# Mutating a nanobody against a biotin carboxyl carrier protein

The target was the biotin carboxyl carrier protein subunit of acetyl-CoA carboxylase from Bradyrhizobium, possibly just one domain of it.

Target sequence: MPGLVVTTSVSPGQPVSAGTALMKIESIKLETIIRSPRDGVIDRIHFNGGESFERGAVLVTLSEEGR

Starting nanobody, numbered sequentially along the chain: QVQLQESGGGLVQAGGSLRLSCAASGNTSSIDVMGWYRQAPGKEREFVAGITSRITGYADSVKGRFTISRDNAKNTVYLQMNSLKPEDTAVYYCAAFLKDEIDPYWGQGTQVTVSS

Folding the sequences together gives this model.
């Protein structure tokens, strides 16, 4: 099991800035905060708290924005 | 430590308007995103509108009717709610998301009731 979502704090439609904490995950005894790579609006949360994901899974999708 | 104080809730006829305010105090320089959520009886809390220093976002159910804005000098965000419908009836919560913290801070909530 490559990872587990510990918690998420954002919802679809919600705006975020570059660096905004989106979720906390755990893999091999390490917790990691997944942060937004850019300003944007959350389009989809693919995994929620308590769900497992495989290596390479897309966890969060941001909407395409004009800038 | 951030404290949020909502105001502006009340009873209004369908088609009417209300303006909610949320004043932030405490460690406000660390706030990254602010927004509004709502919770109707028997339902889960849902996102309504949010604002960063650069962009805004809305739930599909309120687009075109609700407008979020911010007064940086007062550390206050506003939610202008127009064309209100009975289904907008809920407790509205202000939320503040800080840098480096995963969980937001919440206000106490303010009731909005839209009668038909």
């Amino acid at each position: 099991m490559p990872g587990l979502v510990v918690t998420t704090s954002v919802s679809p439609g919600q705006p975020v800035s570059a660096g905004t904490a989106l979720m906390k995950i755990e893999s091999i005894k390490l917790e990691t905060i997944i942060r937004s790579p850019r300003d944007g609006v959350i389009d989809r949360i693919h995994f929620n708290g308590g769900e497992s994901f495989e290596r390479g899974a897309v966890l969060v999708t941001l909407s395409e924005e004009g800038r | 430590q951030v404290q949020l104080q909502e105001s502006g809730g009340g009873l209004v006829q369908a088609g009417g308007s209300l303006r909610l305010s949320c004043a932030a105090s405490g460690n406000t320089s660390s706030i990254d995103v602010m927004g509004w959520y709502r919770q109707a009886p028997g339902k889960e809390r849902e996102f309504v509108a949010g604002i960063t220093s650069r962009i805004t976002g809305y739930a599909d159910s309120v687009k075109g009717r609700f407008t979020i804005s911010r007064d940086n000098a007062k550390n206050t965000v506003y939610l202008q709610m127009n064309s209100l419908k009975p289904e907008d009836t809920a407790v509205y919560y202000c939320a503040a998301f800080l840098k480096d913290e995963i969980d937001p801070y919440w206000g106490q909530g303010t009731q909005v009731t839209v009668s038909s």

Every structure and every effect on binding described here was predicted by computation, and none was measured.

## 1. Asp32→Tyr/Gly50→Phe/Ile55→Val/Phe97→Gly

The first candidate carried Asp32→Tyr/Gly50→Phe/Ile55→Val/Phe97→Gly, and its predicted binding was greatly reduced from that of the starting nanobody. It could not be placed reliably on the target, so only the old contacts offered clues. In CDR1, Asp32 had hydrogen-bonded to the target's Ser17 and Thr20. In CDR2, Gly50 had grazed the target's Pro15, while Ile55 lay against Pro15 and Gly40. Phe97, in CDR3, had covered the target's Ser9 and Gln14.

The mutations thus removed a carboxylate, added bulk near Pro15 and cut back two nonpolar side chains. Any of these could have mattered, and the starting nanobody remained the current lead.

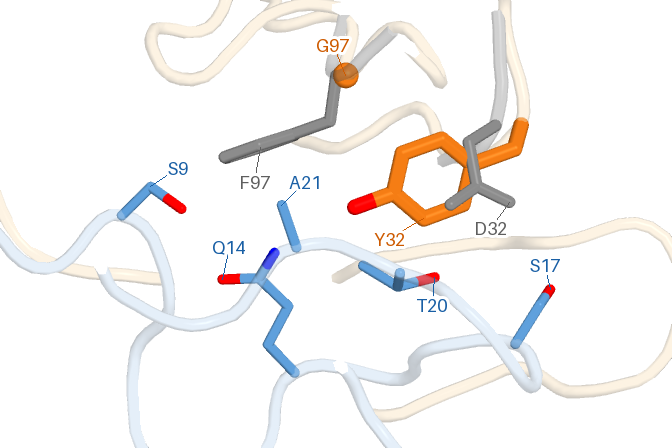
Asp32→Tyr and Phe97→Gly laid onto the earlier pose near Ser9, Gln14, Ser17 and Thr20, with old side chains in gray, new ones in orange and target residues in blue. These views use one predicted model apiece and draw its polar contacts as dashes; the text follows the consensus of the predictions, so the two can differ.

## 2. Ser53→Pro/Thr56→Ile/Gly57→Ala/Phe97→His

With Ser53→Pro/Thr56→Ile/Gly57→Ala/Phe97→His, predicted binding improved. His97 formed a hydrogen bond to the backbone of the target's Ser9, which the phenyl ring could not have done. In CDR2, the new methyl of Ala57 turned a glancing contact with the target's Pro15 into real packing. Pro53 brushed the target's Ser17, where the serine had made no lasting contact, and Ile56 gave up the threonine's faint contacts with Pro15 and Val41.

Elsewhere, the binder's Val33 settled against Pro15, its Ile102 traded the target's Ala21 for Lys24, and its framework Phe47 left Ser11. The polar ring and the closer fit around Pro15 were both plausible contributors, though this candidate could not separate them. All four mutations were carried forward in the current lead.

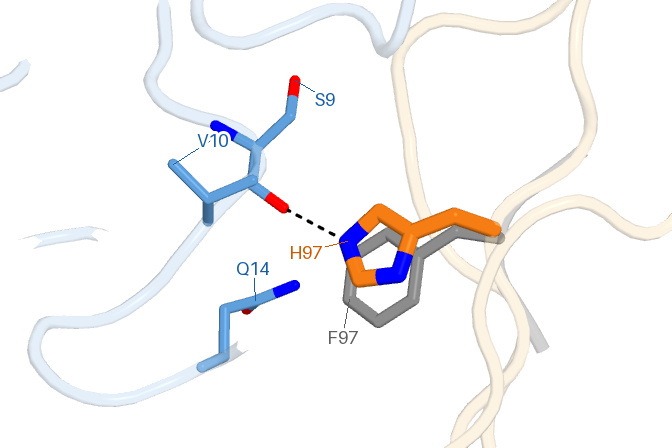
Phe97→His beside the target's Ser9, Val10 and Gln14.

## 3. His97→Gly

His97→Gly reduced predicted binding. Glycine kept no persistent contact with the target, so the hydrogen bond to the Ser9 backbone was gone, and the binder's Val33 also came away from Pro15. This suggested that the histidine both supplied a polar contact and helped seat the neighboring surface. The current lead kept His97.

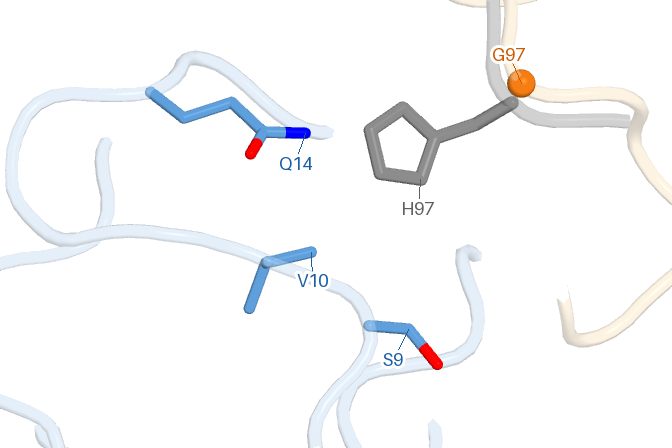
His97→Gly with the target's Ser9, Val10 and Gln14.

## 4. Ile51→Phe

Next came Ile51→Phe in CDR2, and predicted binding improved. The contacts did not explain why: both side chains only skimmed the target's Pro15, and the binder's Ile102 actually lost its packing against Lys24. Position 51 usually points into the body of a nanobody, so the larger ring may have supported CDR2 from behind, but that was conjecture. Phe51 joined the current lead.

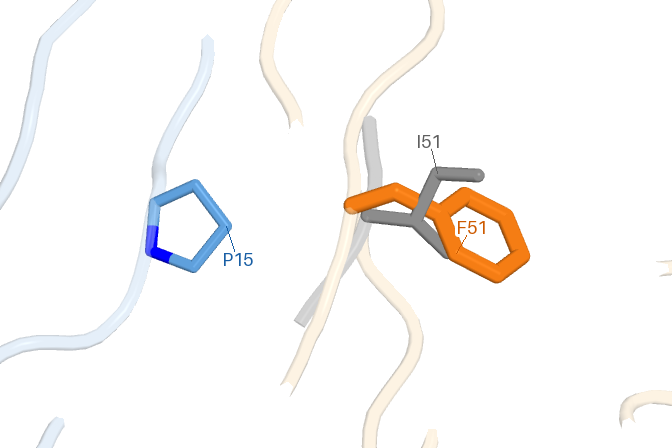
Ile51→Phe near the target's Pro15.

## 5. His97→Phe

Restoring the original residue with His97→Phe reduced predicted binding. In the current lead, the histidine's hydrogen bond now went to the target's Gln14. Phenylalanine lay against Ser9, Val10 and Gln14 but could not replace that bond, and the binder's Pro104 lost contact with Ser9.

Since both glycine and phenylalanine fell short, filling the space was apparently not enough. A ring able to form hydrogen bonds seemed better suited to this polar patch, and His97 stayed.

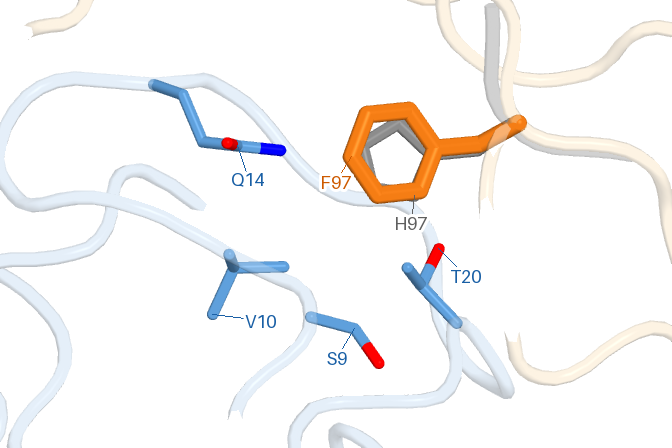
His97→Phe among the target's Ser9, Val10, Gln14 and Thr20.

## 6. Asp32→Tyr/Val33→Thr/Ile55→Phe/Asp103→Glu

Predicted binding fell sharply with Asp32→Tyr/Val33→Thr/Ile55→Phe/Asp103→Glu. Tyr32 rested against the target's Thr20 and still hydrogen-bonded to it, but the bond to Ser17 was lost. Thr33, similar to valine in shape but more polar, no longer held onto Pro15. Phe55 kept Pro15 and Gly40 and reached Val41 and Glu65, while both it and the binder's Arg54 ceased to pack against Asp39. In CDR3, Glu103 found a hydrogen bond to the target's Thr7, where aspartate had merely grazed Ser9.

The new peripheral contacts apparently did not make up for the losses around Pro15, Ser17 and Asp39. No single mutation could be blamed, and none was kept.

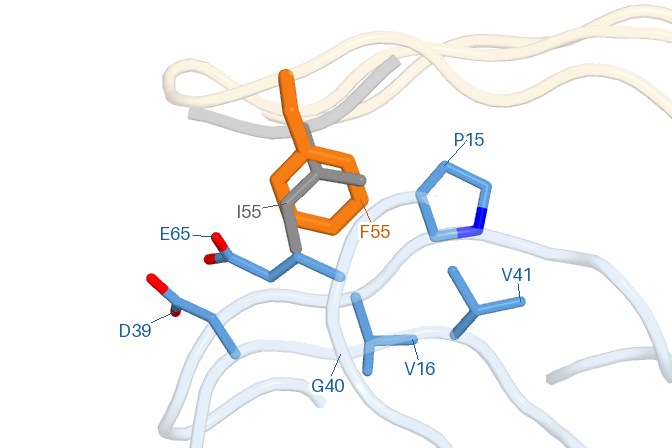
Ile55→Phe with the target's Pro15, Val16, Asp39, Gly40, Val41 and Glu65.

## 7. Thr52→Arg

The single CDR2 mutation Thr52→Arg greatly reduced predicted binding and left no dependable model of the complex. The compact threonine had fitted against the target's Pro15 and Val16. A long, charged side chain probably could not be accommodated on that close, largely nonpolar surface, even with the acidic Asp39 nearby. Thr52 was retained.

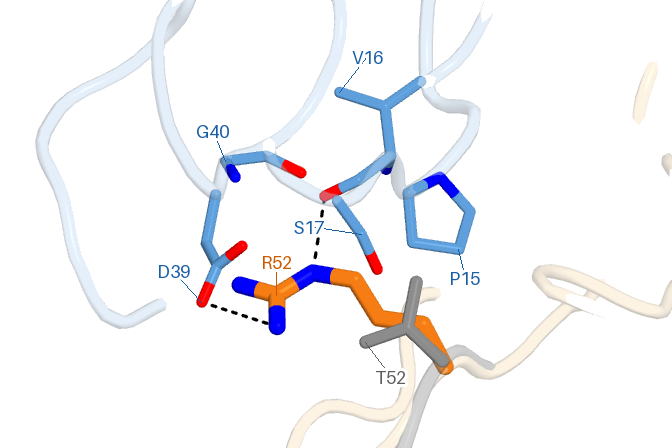
Thr52→Arg near the target's Pro15, Val16, Ser17, Asp39 and Gly40.

## 8. Asp103→Ile

Asp103→Ile, in CDR3, reduced predicted binding. The aspartate had only brushed the target's Ser9, and isoleucine made similarly light contact with Thr7 and Ser9. Larger changes appeared elsewhere: the binder's Lys99 gained hydrogen bonds to the backbone of Ala18 and Ala21 and leaned on Gly19, while its Arg54 lost packing against Asp39.

The mutation may have rearranged CDR3 at some cost to the fit of CDR2, although the contacts gave no clear cause. The current lead kept Asp103.

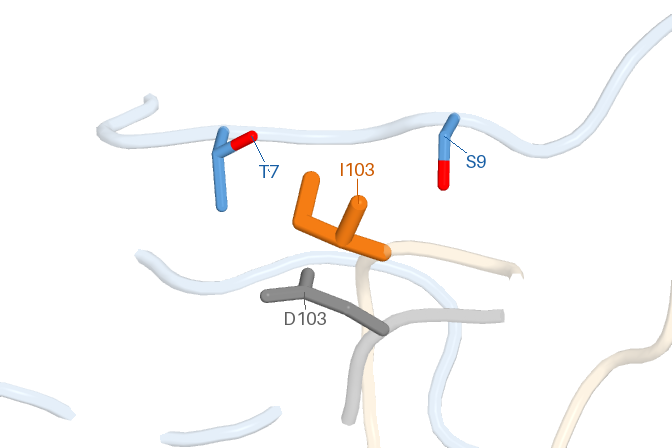
Asp103→Ile beside the target's Thr7 and Ser9.

## 9. Asp32→Asn/Arg54→Ile/His97→Asp/Lys99→Phe

This candidate combined Asp32→Asn/Arg54→Ile/His97→Asp/Lys99→Phe. Predicted binding was much reduced, and its position on the target was uncertain. In the current lead, Arg54 lay along the target's Asp39, formed a salt bridge with it and hydrogen-bonded to Ser17, and isoleucine could make neither polar interaction. Asp32's bonds to Ser17 and Thr20 and His97's bond to Gln14 were put at risk too, whereas Lys99 had been only marginally in contact with the target's Arg35. Disturbing several polar anchors at once was a likely explanation, and the candidate was dropped.

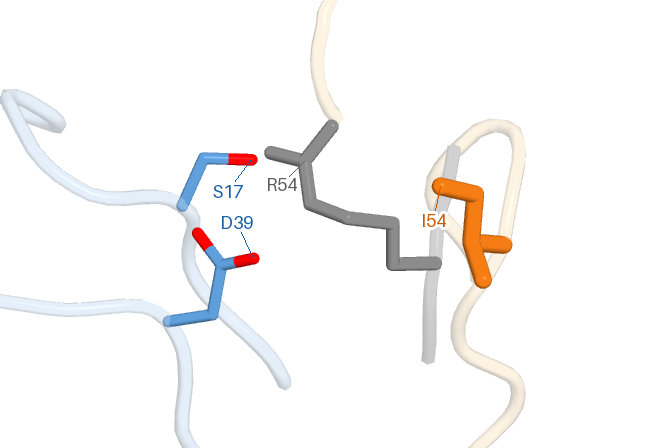
Arg54→Ile laid onto the earlier pose beside the target's Ser17 and Asp39.

## 10. Lys99→Tyr

Lys99→Tyr left predicted binding essentially unchanged. The faint contact with the target's Arg35 disappeared, and tyrosine found no regular partner. That a positive charge could be swapped for an aromatic ring suggested this CDR3 side chain contributed little to the interface. With nothing gained, Lys99 remained.

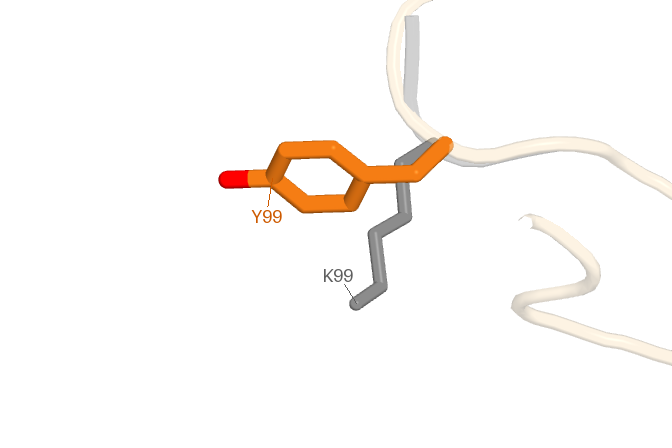
Lys99→Tyr, with no target residue close enough to be drawn.

## 11. Asp32→Ala/Val33→Glu/Gly50→Lys/Arg54→Met

After Asp32→Ala/Val33→Glu/Gly50→Lys/Arg54→Met, predicted binding was severely reduced and no convincing arrangement of the complex emerged. Alanine could not reproduce Asp32's hydrogen bonds to the target's Ser17 and Thr20, and methionine had some of Arg54's length without the charge that paired with Asp39. Meanwhile Val33 and Gly50, both next to the target's Pro15, became long and charged, a poor match for a proline ring. These were all reasonable suspects, but their effects could not be told apart. The current lead stood.

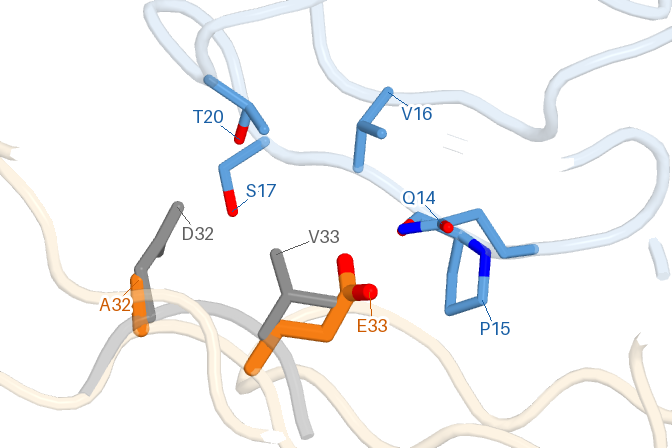
Val33→Glu and Asp32→Ala laid onto the earlier pose near the target's Gln14, Pro15, Val16, Ser17 and Thr20.

## 12. Val33→Ile/Arg54→Lys/Ile102→Leu/Pro104→Ile

The set Val33→Ile/Arg54→Lys/Ile102→Leu/Pro104→Ile reduced predicted binding. Ile33 shifted from the target's Pro15 to Val16 and Thr20. Lys54 preserved the salt bridge to Asp39 but neither the packing against it nor the hydrogen bond to Ser17, plausibly because an amine cannot span partners as a guanidinium group can.

In CDR3, Ile102 had lain against the target's Ile33 and hydrogen-bonded through its backbone to Ser9. Leu102 lost both interactions and spread over Thr7, Ser9, Ala21, Met23 and Lys24, while Ile104 touched Ser9 as the proline had. Broader contact apparently did not offset the specific interactions lost, though the cost could not be assigned to one mutation. None was adopted.

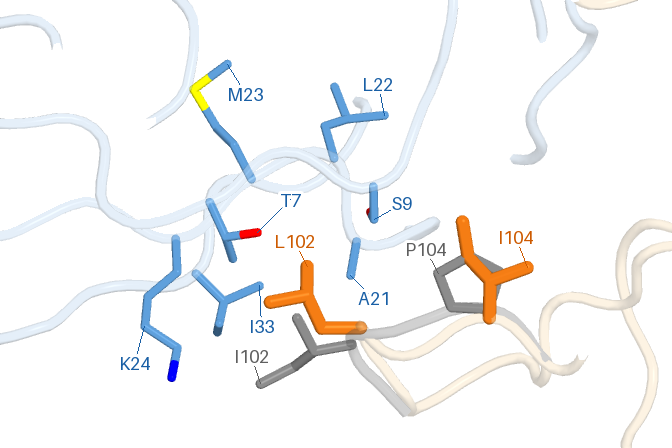
Ile102→Leu and Pro104→Ile with the target's Thr7, Ser9, Ala21, Met23, Lys24 and Ile33.

## 13. Ile55→Leu

With Ile55→Leu, predicted binding stayed about the same. Leucine still lay against the target's Asp39 and Gly40, although it no longer reached Pro15. An aliphatic side chain of this size seemed sufficient, perhaps because other binder residues already surrounded the proline. The current lead kept Ile55.

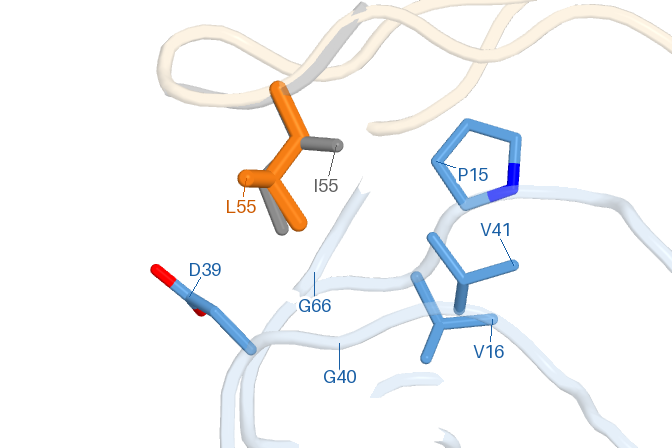
Ile55→Leu near the target's Pro15, Val16, Asp39, Gly40 and Val41.

## 14. Phe51→Ile/Arg54→Ile/Ile55→Phe/His97→Asp

Phe51→Ile/Arg54→Ile/Ile55→Phe/His97→Asp brought a large reduction in predicted binding, with no trustworthy placement on the target. It reversed the favorable change at position 51, removed Arg54's polar links to the target's Ser17 and Asp39, enlarged the residue lying over Pro15, Asp39 and Gly40, and replaced the histidine bonded to Gln14. Arg54→Ile and His97→Asp had also occurred together in candidate 9, which cast suspicion on the pair without isolating either. The current lead was unaltered.

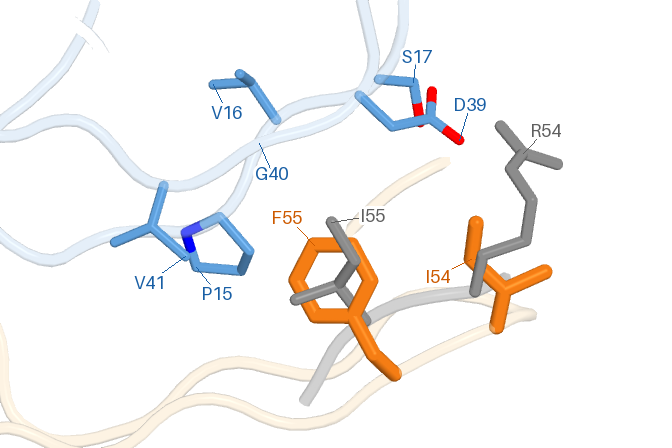
Ile55→Phe and Arg54→Ile laid onto the earlier pose near the target's Pro15, Ser17, Asp39 and Gly40.

## 15. Gly50→Ser/Ile55→Val/Ala57→Gly/Ile102→Asp

For Gly50→Ser/Ile55→Val/Ala57→Gly/Ile102→Asp, predicted binding was again greatly reduced, and the model was too uncertain to read new contacts from. The three CDR2 mutations all bordered the target's Pro15, adding a hydroxyl at position 50 and removing carbon at 55 and 57. Asp102 put a charge where isoleucine had met the target's nonpolar Ile33. Weaker hydrophobic packing in both loops could account for the result, but no individual cause was established. All four mutations were discarded.

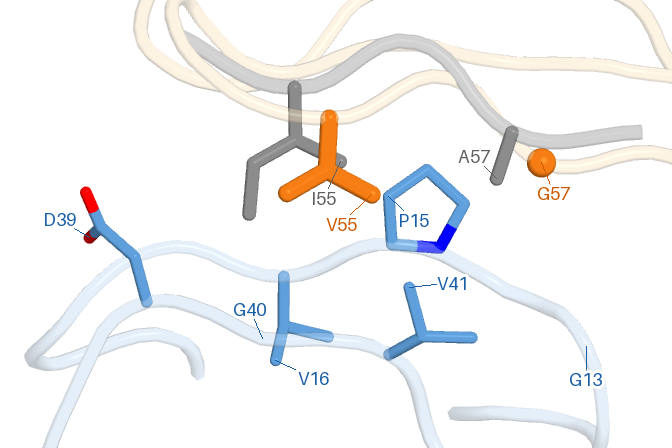
Ile55→Val and Ala57→Gly near the target's Gly13, Pro15, Asp39 and Gly40.

## 16. Ile56→Leu

Ile56→Leu made no appreciable difference to predicted binding. Isoleucine had just grazed the target's Arg67, and leucine had no consistent contact at all. Although flanked by CDR2 residues that did engage the target, this side chain seemed to point away from it. Ile56 was left in place.

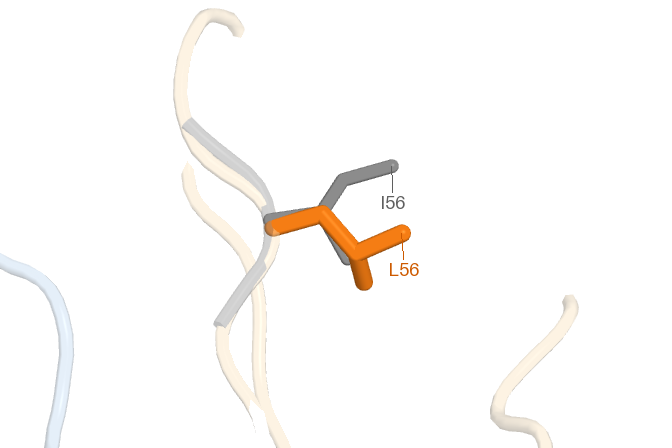
Ile56→Leu, with no target residue near enough to be shown.

## 17. Arg54→Pro

On its own, Arg54→Pro greatly reduced predicted binding. The salt bridge and packing with the target's Asp39 vanished along with the hydrogen bond to Ser17, and a new contact between the binder's Thr52 and Ser17 did not compensate. Proline may also have strained the loop, particularly next to Pro53. Still, every candidate that replaced Arg54 had fared worse than the current lead, consistent with the arginine being an anchor, and it was kept.

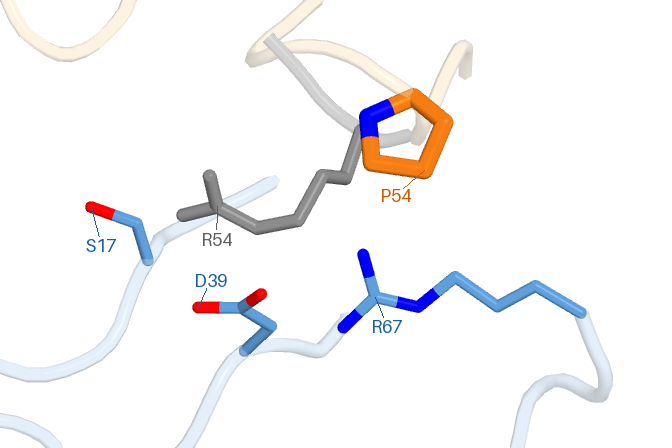
Arg54→Pro with the target's Ser17, Asp39 and Arg67.

## 18. Pro104→Leu

Pro104→Leu, in CDR3, caused a steep reduction in predicted binding, which the contacts did not account for. Leucine met the target's Ser9 just as proline had. The binder even gained a salt bridge from Asp100 to Arg35, and packing from His97 to Thr20 and from Ile102 to Ser9. Proline's rigid ring may have held CDR3 in a favorable shape, an idea compatible with the reduction in candidate 12, which carried Ile104 among other mutations. Pro104 stayed.

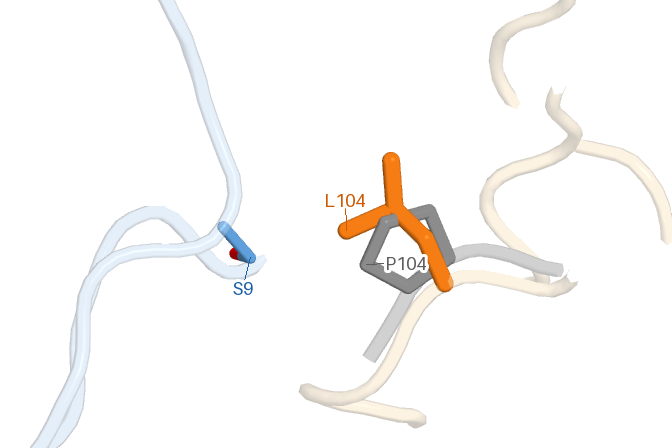
Pro104→Leu beside the target's Ser9.

## The final design and what the target wants

The best design overall was candidate 4, which differed from the start by Ile51→Phe/Ser53→Pro/Thr56→Ile/Gly57→Ala/Phe97→His. Its predicted binding was greatly improved over the starting nanobody, and its interface was modelled with confidence.

Final sequence: QVQLQESGGGLVQAGGSLRLSCAASGNTSSIDVMGWYRQAPGKEREFVAGFTPRIIAYADSVKGRFTISRDNAKNTVYLQMNSLKPEDTAVYYCAAHLKDEIDPYWGQGTQVTVSS

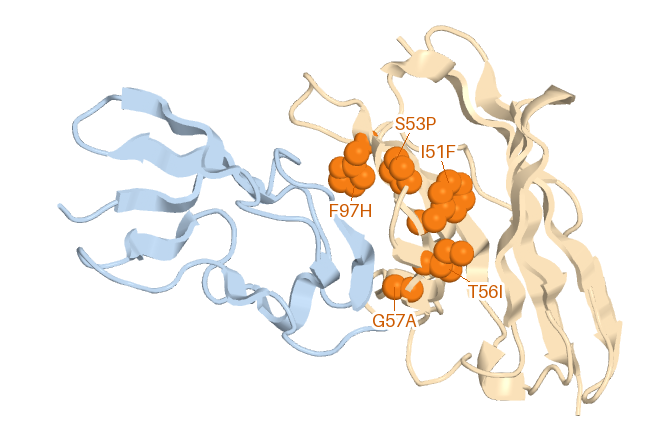
The whole final complex, with the target in pale blue, the binder in pale orange and the side chains that differ from the start as orange spheres.

The predictions favored a close, largely nonpolar fit around the target's Pro15, supplied by the binder's Val33, framework Phe47, Thr52, Ile55 and Ala57. Leucine served about as well at position 55, and Phe51 helped without adding a contact. Around this patch they favored well-matched polar groups on the binder: Asp32 for the target's Ser17 and Thr20, Arg54 for Asp39 and Ser17, and His97 and framework Tyr37 for Gln14. In CDR3, Ile102 and Pro104 held the edge at Ser9, with Ile102 also covering the target's Ile33. Binder positions 56 and 99 tolerated the substitutions tried there.

The clearest changes to avoid, each predicted to reduce binding on its own, were arginine at 52, proline at 54, glycine or phenylalanine at 97, isoleucine at 103 and leucine at 104. Replacing Asp32 or Gly50 also looked unfavorable, though only in combinations. Overall, the predictions favored preserving the fit around Pro15 and its surrounding hydrogen bonds over adding contacts at the rim.